Our target is a phage protein from Ligilactobacillus, possibly just one domain of it: MDWEKFFKDVMNWMNAANIMLKNYPIDSAEYWKWVIDTTGRIEKRYDGHPLVVGIMVAIIRYQDEIAQDMIAKKESENAGVGV

Our starting nanobody, numbered sequentially along the chain, is this: QVQLQESGGGLVQAGGSLRLSCAASGSTSSILTMGWYRQAPGKEREFVAGIVGRYYKDYADSVKGRFTISRDNDTVYLQMNSLKPEDTAVYYCAASENYLPLRSDDYDYWGQGTQVTVSS

Folding the sequences together gives this model.
């Protein structure tokens, strides 16, 4: 297992995600297809190594949580208008 | 451990609608992926719909446009519209900590199944 190569792949993924988010909302179908496809390629590259899978899952959970927080904040701002 | 409980199955006329629900209980904070599978008599179990987090959804071609998956926390729903006799099957809820097995049988947790019967 080449851990230096793996963590470089993760760093490159995070940089690519920042670029993608300049063009696509975090809750968009386009962004999420990219997220799932690219994290899946990393897991396959390392033959589904359990720690690699665990780290990629954590990254996806973080993206999902940020998207939920952004949607919840937007809905709260909209809901606060009716007084 | 995680337990999955399906509900909402039953008998419906062709062209009708049903809404399936699957509630997860137990150590549910680890669940990333939830999905629906179905098995008709004499056939292999097949993928119907899956959701990763709340935003990535996928559907079998045979149900696309008719079925909608959604998720509210640890409960997943399957809205089934324009039902056909060919949709008759036992529907299974599945859940995983992993996002890759949407179309595979490698899900960590499975429900007991709920019967959906579509009469002509």
């Amino acid at each position: 297992m080449d851990w230096e190569k793996f963590f470089k792949d993760v760093m490159n993924w995070m940089n690519a995600a920042n670029i993608m988010l300049k063009n696509y909302p975090i809750d968009s179908a386009e962004y999420w297809k990219w997220v799932i496809d690219t994290t899946g390629r990393i897991e396959k590259r390392y033959d589904g190594h359990p720690l690699v899978v665990g780290i990629m899952v954590a990254i996806i959970r973080y993206q999902d949580e940020i998207a939920q927080d952004m949607i919840a904040k937007k809905e709260s701002e909209n809901a606060g208008v009716g007084v | 451990q995680v337990q999955l409980q399906e509900s909402g199955g039953g008998l419906v006329q062709a062209g009708g609608s049903l809404r399936l629900s699957c509630a997860a209980s137990g150590s549910t904070s680890s669940i990333l992926t939830m999905g629906w599978y179905r098995q008709a008599p004499g056939k292999e179990r097949e993928f119907v719909a899956g959701i990763v987090g709340r935003y990535y959804k996928d559907y079998a071609d045979s149900v696309k446009g008719r079925f909608t998956i959604s998720r509210d926390n640890d409960t997943v729903y399957l809205q089934m519209n324009s039902l056909k006799p060919e949709d008759t099957a036992v529907y299974y809820c599945a859940a995983s900590e992993n996002y890759l097995p949407l179309r595979s049988d490698d899900y960590d947790y499975w429900g007991q199944g709920t019967q959906v019967t579509v009469s002509s």

Every structure here, and every verdict on whether binding rises, falls or holds, is computed rather than measured.

## Mutant 1

We begin with S30G/Y55L/Y99L/L100I. In the starting design, our baseline, the binder's Ser30 hydrogen-bonds through its backbone to the target's Arg61. Tyr55 rests against target Asp27, Trp32, Ala67 and Gln68, Tyr99 meets target Ile36, and Leu100 has no consistent partner.

Set against the baseline, predicted binding is about equivalent, so we keep the original. Gly30 retains the backbone bond, and Ile100 stays unengaged. Leu55 gives up target Ala67 and Gln68, while Leu99 adds target Ile60, so loss and gain may cancel.

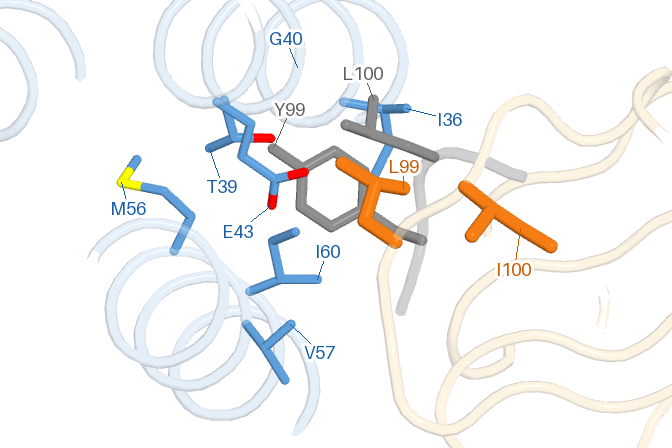
Y99L/L100I near target Ile36, Val57 and Ile60, with old side chains in gray, new ones in orange and target residues in blue. Dashes in these pictures mark polar contacts in a single prediction; the text follows the consensus of the predictions, so the two can differ.

## Mutant 2

Now take N98E. The binder's Asn98, in CDR3, only grazes the target's Val53 and Val57.

N98E is expected to weaken binding, and we leave it behind. The model finds no reliable placement for this mutant, so we have no new contacts to read. Perhaps a negative charge is unwelcome beside two valines, with target Glu43 also nearby.

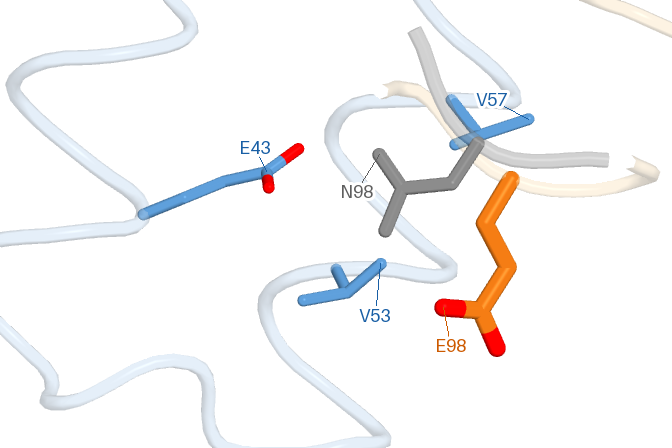
N98E laid onto the baseline's pose, beside target Glu43, Val53 and Val57.

## Mutant 3

I31L/Y55H/Y56W/Y99W reaches into all three binding loops. The binder's Ile31 brushes target Arg61, Tyr55 covers the patch around target Trp32, Tyr56 lies against target Trp32, Lys33 and Ile36, and Tyr99 shares that Ile36.

The bottom line is poorer predicted binding, and the baseline stays. The geometry is uncertain. Two tryptophans may be too bulky, or histidine too polar, but we cannot separate these effects.

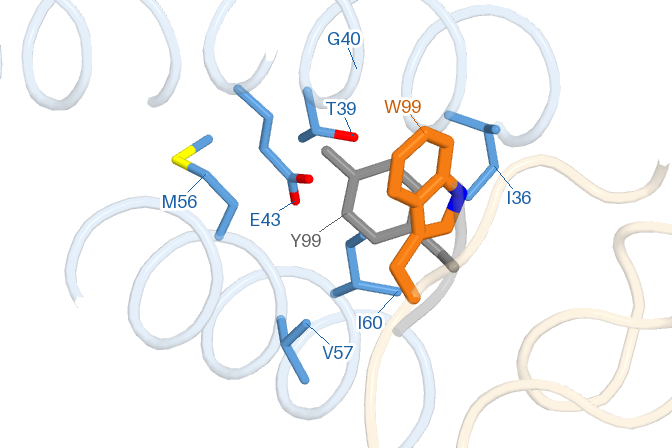
Y99W overlaid on the baseline's pose, near target Ile36, Glu43 and Ile60.

## Mutant 4

Consider R54K/Y55R/Y99F/L100K. The binder's Arg54 hydrogen-bonds to target Gln68 and, through its backbone, to target Asp64. Tyr55 sits on the target's Trp32 patch, Tyr99 touches target Ile36, and Leu100 is unengaged.

In the model, this set appears to compromise binding, so we drop it. No dependable structure emerges. Two largely hydrophobic side chains have become charged, which could be costly, though any of the substitutions might contribute.

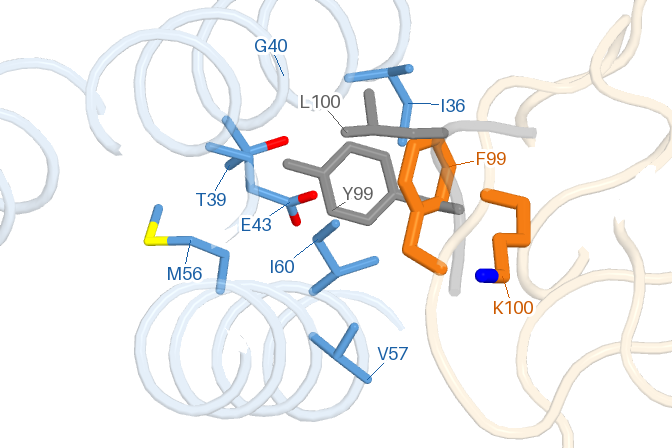
Y99F/L100K placed on the baseline's pose, near target Ile36, Val57 and Ile60.

## Mutant 5

Here is Y55R alone, removing the binder's ring that lies against target Asp27, Trp32, Ala67 and Gln68.

Y55R versus the baseline: weaker predicted binding, and we discard it. The placement is unresolved, but this time the loss belongs to one substitution. You might expect arginine to pair with target Asp27; apparently this patch has more use for a nonpolar surface.

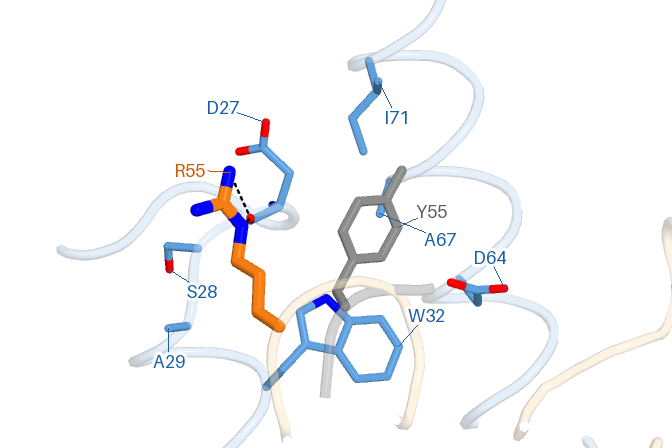
Y55R among target Asp27, Trp32, Asp64, Ala67 and Ile71.

## Mutant 6

Next comes V52G/G53N/Y55R/Y99K. The binder's Val52 and Tyr99 both lean on target Ile36, Gly53 skims target Asp64, and Tyr55 covers the target's Trp32 patch.

We expect this combination to weaken binding, and the baseline holds. Its contacts cannot be assigned with confidence. Y55R, unfavorable alone, could be explanation enough, so we learn little about its companions.

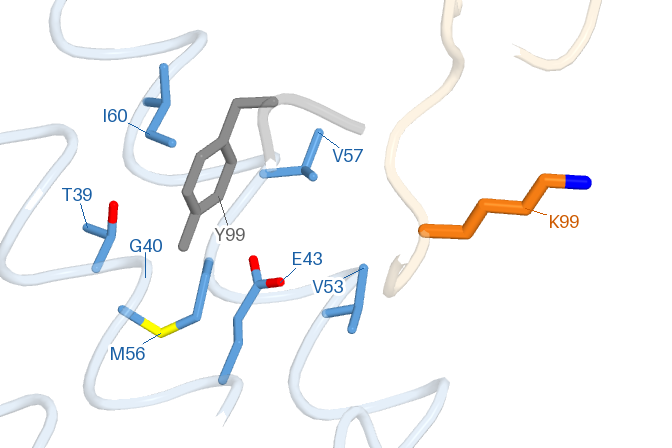
Y99K superimposed on the baseline's pose, near target Glu43, Val57 and Ile60.

## Mutant 7

I31Y/L32W puts two aromatic residues into CDR1. The binder's Ile31 hardly reaches target Arg61, whereas Leu32 nestles against target Val57 and Arg61.

Our bottom line here is poorer computed binding, and neither substitution is kept. The model does not settle on a complex. One plausible reading is that tryptophan overfills a space suited to leucine, although the tyrosine may share the blame.

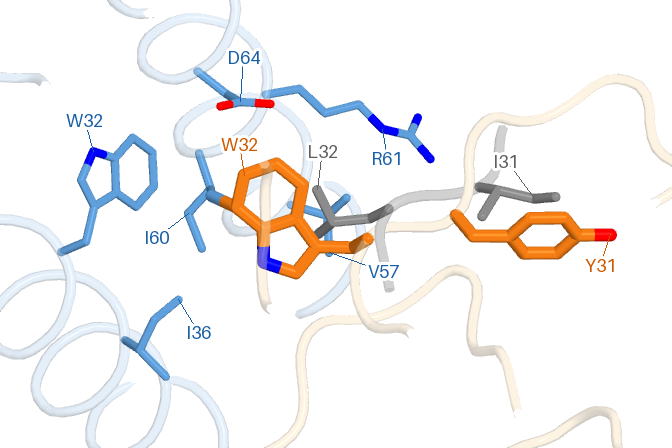
I31Y/L32W facing target Val57, Ile60, Arg61 and Asp64.

## Mutant 8

I31P changes only the binder's Ile31, with its glancing contact to target Arg61.

By the calculation, I31P appears to compromise binding, so we set it aside. There is no trustworthy pose, and so faint a contact hardly explains the loss. Proline restricts the backbone and removes its amide hydrogen, which might disturb the neighboring Ser30 and Leu32.

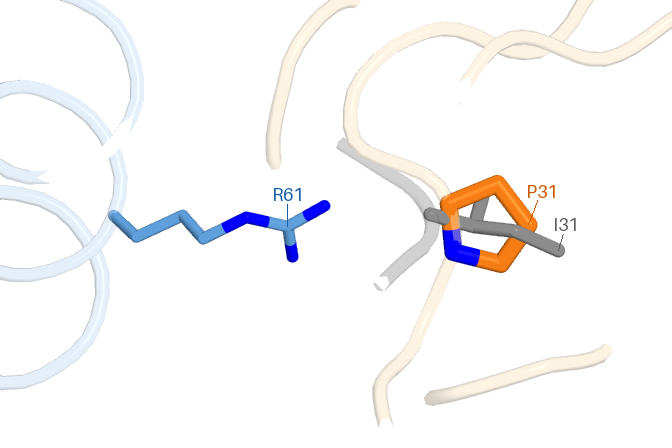
I31P beside target Arg61.

## Mutant 9

Now look at Y55F/Y99K. The binder's Tyr55, against target Asp27, Trp32, Ala67 and Gln68, loses just its hydroxyl. Tyr99, against target Ile36, becomes a lysine.

Compared with the baseline, predicted binding is stronger, and this mutant becomes our new baseline. Phe55 keeps the old partners and adds target Asp64 and Ile71. Lys99 touches target Ile36 and Ile60, presumably with its hydrocarbon stem. The ring may seat more snugly without its hydroxyl, but the credit belongs to the pair.

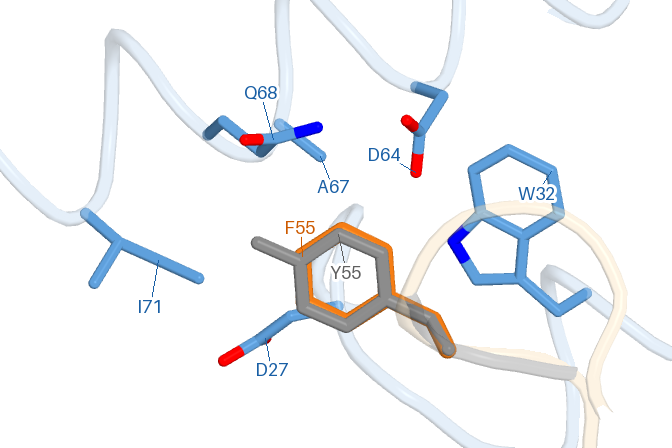
Y55F amid target Asp27, Trp32, Asp64, Ala67, Gln68 and Ile71.

## Mutant 10

L32R replaces a binder leucine that now rests against target Val57, Ile60 and Arg61.

L32R is expected to weaken binding greatly, so leucine stays. We get no credible arrangement of the complex. The likely problem is a long, charged side chain forced against hydrophobic residues and next to another arginine.

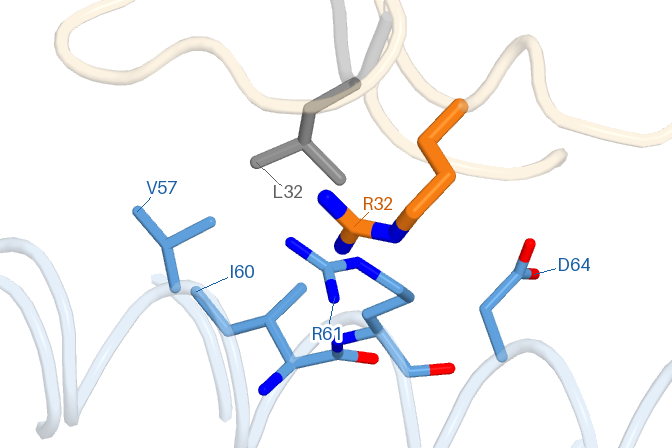
L32R next to target Val57, Ile60, Arg61 and Asp64.

## Mutant 11

With S29Y we move to the rim, where the binder's Ser29 makes only fleeting contact with target Arg61.

The bottom line on S29Y is greatly improved predicted binding, and it joins the baseline. Yet Tyr29 has no lasting contact with the target. Instead, the binder's Ser30 and Asn98 gain hydrogen bonds to target Arg61, and Leu100 settles onto target Ile60, while Lys99 leaves target Ile36 and Ile60. The benefit seems indirect, perhaps through a rearrangement of the loops.

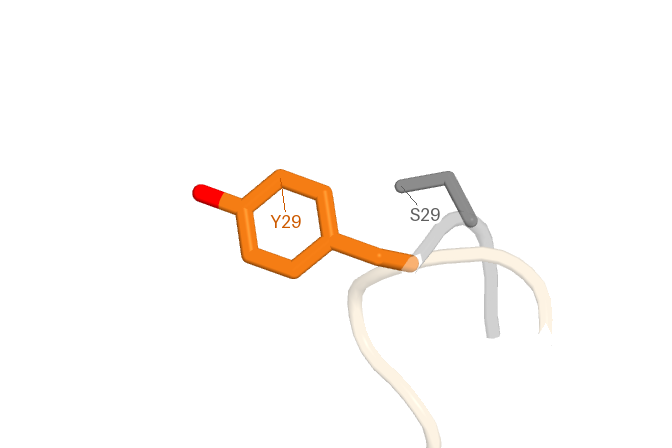
S29Y, with no target residue near enough to be drawn.

## Mutant 12

Next door is S30R. The binder's Ser30 now hydrogen-bonds to target Arg61 through both backbone and side chain.

In the prediction, S30R appears to compromise binding severely, and the baseline is unchanged. The backbone bond survives, but the side-chain bond goes, and Arg30 brings its positive charge close to target Arg61. The binder's Asn98 also loses its bond to that arginine, and Leu102 leaves target Ile36. Repulsion and lost contacts probably act together.

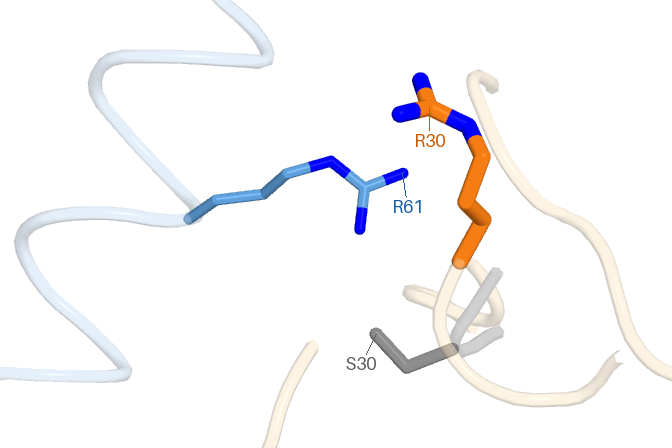
S30R alongside target Arg61.

## Mutant 13

S30R/G53L/R54H/E97L gives that substitution some company. The binder's Ser30 and the backbone of Glu97 bond to target Arg61. Gly53 scarcely meets target Asp64, and Arg54 bonds to target Asp64 and Gln68.

This mutant versus the baseline: stronger computed binding, and all four substitutions go forward. Leu53 now lies against target Ile60, Arg61 and Asp64. His54 keeps the earlier bonds and adds a side-chain hydrogen bond and close contact with target Asp64. Arg30 and Leu97 retain their backbone bonds, while the binder's Leu102 leaves target Ile36.

The CDR2 gains plausibly outweigh any cost of Arg30, although no mutant isolates them. Notice that a substitution unfavorable alone can travel inside a favorable set.

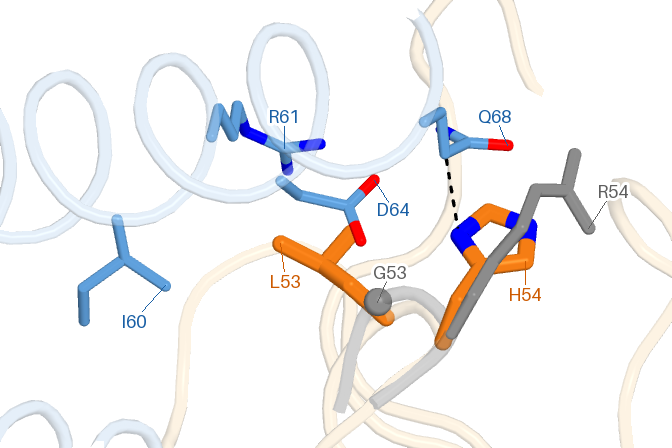
G53L/R54H against target Ile60, Arg61, Asp64 and Gln68.

## Mutant 14

L53D/F55L stays within CDR2. The binder's Leu53 touches target Ile60, Arg61 and Asp64, and Phe55 spans the patch from target Trp32 to Ile71.

The pair is expected to weaken binding sharply, and we reject it. Asp53 sits close to the like charge of target Asp64, and Leu55 reaches only target Asp27 and Trp32. The binder's Arg30 also approaches target Arg61. Since the set in mutant 1 tolerated Leu55, repulsion may be the larger problem.

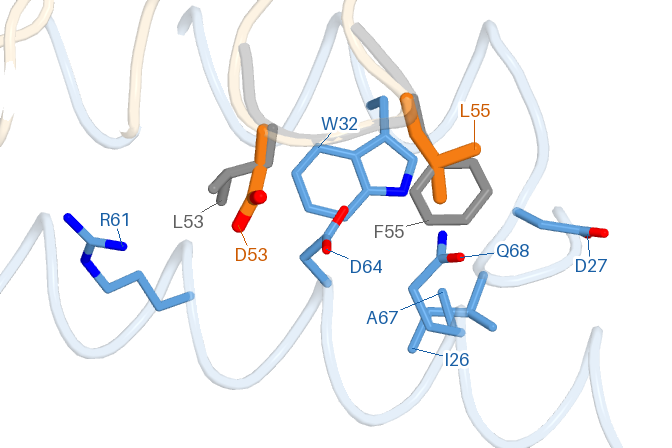
L53D/F55L with target Asp27, Trp32, Arg61 and Asp64.

## Mutant 15

Take R30K/F55G/L97W/L100F. The binder's Arg30 and Leu97 make backbone bonds to target Arg61, Phe55 fills the target's Trp32 patch, and Leu100 contacts target Ile60.

The bottom line is far poorer modelled binding, so the baseline stands. The nanobody shifts: Lys30 bonds to the backbone of target Pro50, Trp97 bonds to target Glu43 and touches its Val53 and Val57, and Phe100 finds target Ile36. Gly55 holds nothing, and His54 no longer presses against target Asp64. The new contacts seemingly cannot repay the lost ring and backbone bonds.

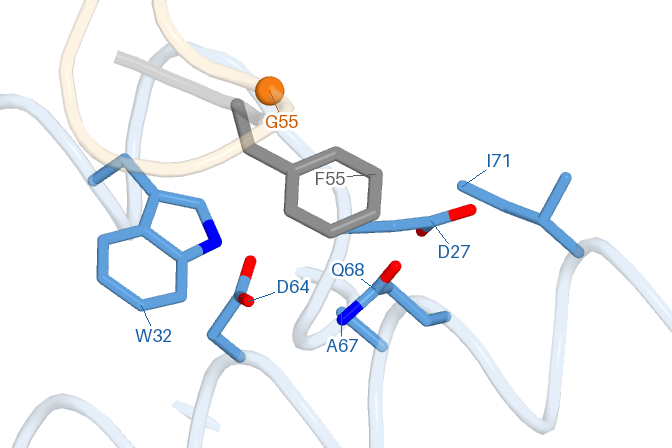
F55G opposite target Trp32, Ala67, Gln68 and Ile71.

## Mutant 16

Now we have R30D/H54K/Y56I/N98V. The binder's Arg30 bonds to target Arg61, and His54 to target Asp64 and Gln68. Tyr56 covers target Trp32, Lys33 and Ile36, while Asn98 brushes target Val53, Val57 and Arg61.

As modelled, this set appears to compromise binding badly, and none of it is kept. Without a convincing structure, we can only suspect the loss of histidine's bonding geometry and tyrosine's broad surface.

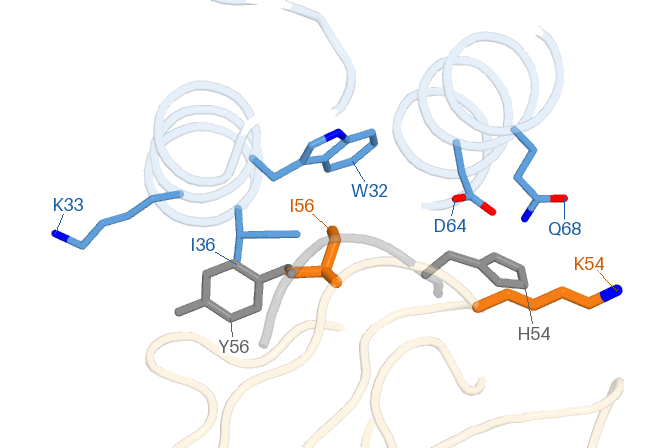
H54K/Y56I near target Trp32, Lys33, Ile36, Asp64 and Gln68.

## Mutant 17

H54L/F55N/Y56W/N98R rewrites much of CDR2. The binder's His54 bonds to target Asp64 and Gln68, Phe55 and Tyr56 share target Trp32, and Asn98, over in CDR3, lightly touches target Arg61 and the nearby valines.

Against the baseline, predicted binding is far weaker, and we discard the set. The pose is indeterminate. A hydrogen-bonding position has turned greasy and a greasy one polar, which probably mismatches both, though the other substitutions may matter too.

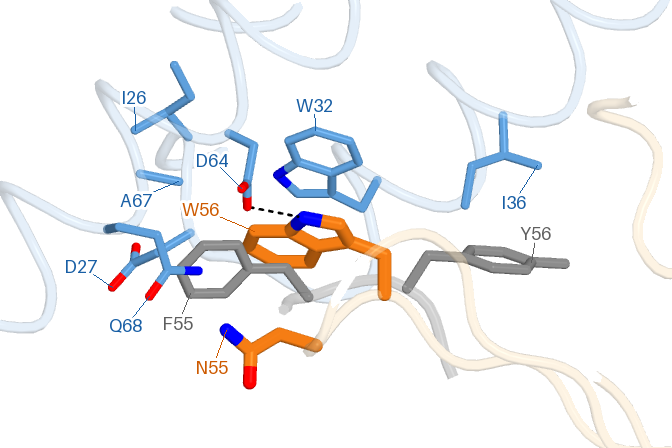
F55N/Y56W beside target Asp27, Trp32, Ile36 and Gln68.

## Mutant 18

In R30F/H54Y, we replace the binder's Arg30, with its backbone bond to target Arg61, and His54, which both touches and hydrogen-bonds to target Asp64 and Gln68.

R30F/H54Y is expected to weaken binding greatly, so the baseline remains. Both backbone bonds persist, and Tyr54 still leans on target Gln68, but histidine's side-chain hydrogen bonds are gone. Tyrosine's hydroxyl probably reaches too far to replace them, although we cannot clear Phe30.

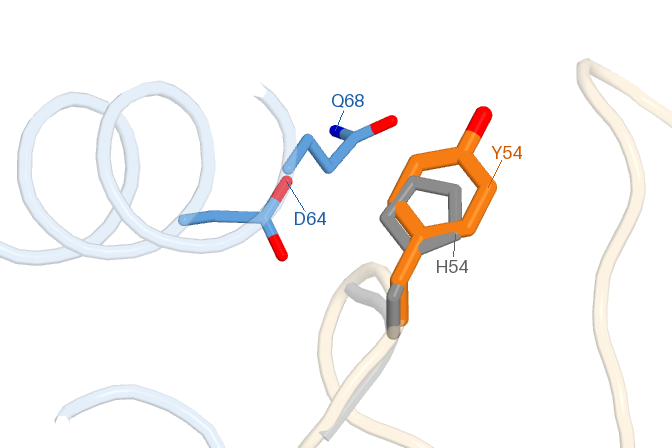
H54Y with target Asp64 and Gln68.

## Mutant 19

Consider R30N/Y56F/L97V/L100G. The binder's Arg30 and Leu97 bond through their backbones to target Arg61, Tyr56 rests on target Trp32, Lys33 and Ile36, and Leu100 meets target Ile60.

The bottom line is predicted binding essentially unaffected, and we keep the baseline. Phe56 preserves the tyrosine's contacts, while the other three positions largely disengage. As the pose shifts, the binder's Ile31 makes a backbone bond to target Arg61, and Lys99 touches target Ile60 and forms a salt bridge with target Glu43. These gains may offset the losses.

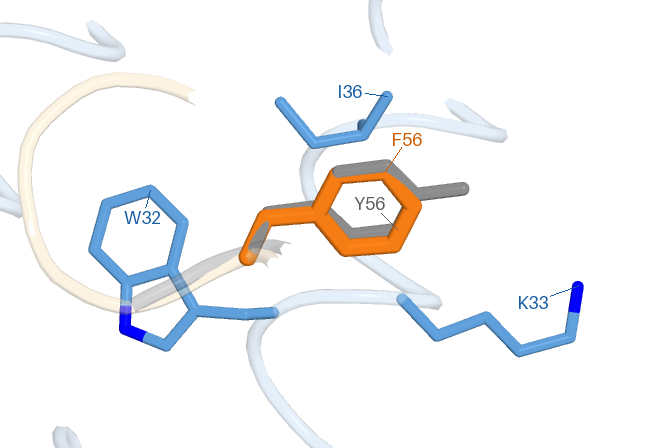
Y56F against target Trp32, Lys33 and Ile36.

## What this target wants

The best design is mutant 13, carrying S29Y/S30R/G53L/R54H/Y55F/E97L/Y99K, and it is predicted to bind far better than the start.

Here is its sequence: QVQLQESGGGLVQAGGSLRLSCAASGSTYRILTMGWYRQAPGKEREFVAGIVLHFYKDYADSVKGRFTISRDNDTVYLQMNSLKPEDTAVYYCAASLNKLPLRSDDYDYWGQGTQVTVSS

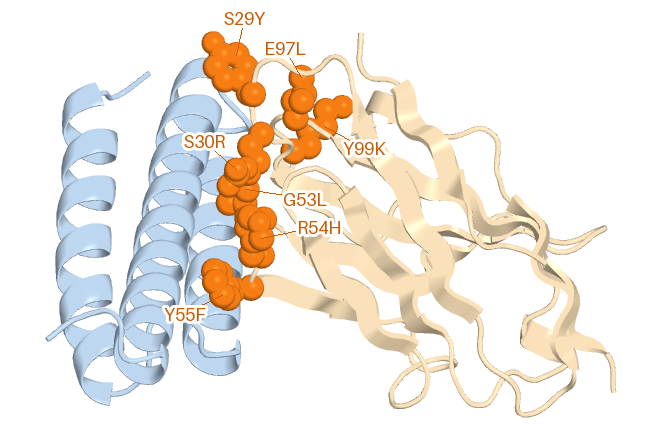
The whole final complex, with the target in pale blue, the binder in pale orange and side chains that differ from the start as orange spheres.

The predictions favor an interface centered on CDR2, lying against the target's helices. On the binder, that means aliphatic side chains at 52 and 53 for target Ile36 and Ile60, and histidine at 54 to hydrogen-bond with target Asp64 and Gln68. It means phenylalanine at 55 for the patch around target Trp32, Ala67 and Ile71, and tyrosine or phenylalanine at 56. Most of these preferences are inferred from contacts and grouped substitutions.

Around that core, the models favor binder Leu32 against target Val57, backbone hydrogen bonds to target Arg61, and some hydrocarbon from CDR3 against target Ile60. Tyr29 helps greatly, apparently from outside the interface.

They disfavor arginine at binder position 32 or 55, proline at 31 and glutamate at 98. They also caution against bringing like charges together, whether an acid at 53 beside target Asp64 or arginine at 30 beside target Arg61, even though the best design carries that arginine.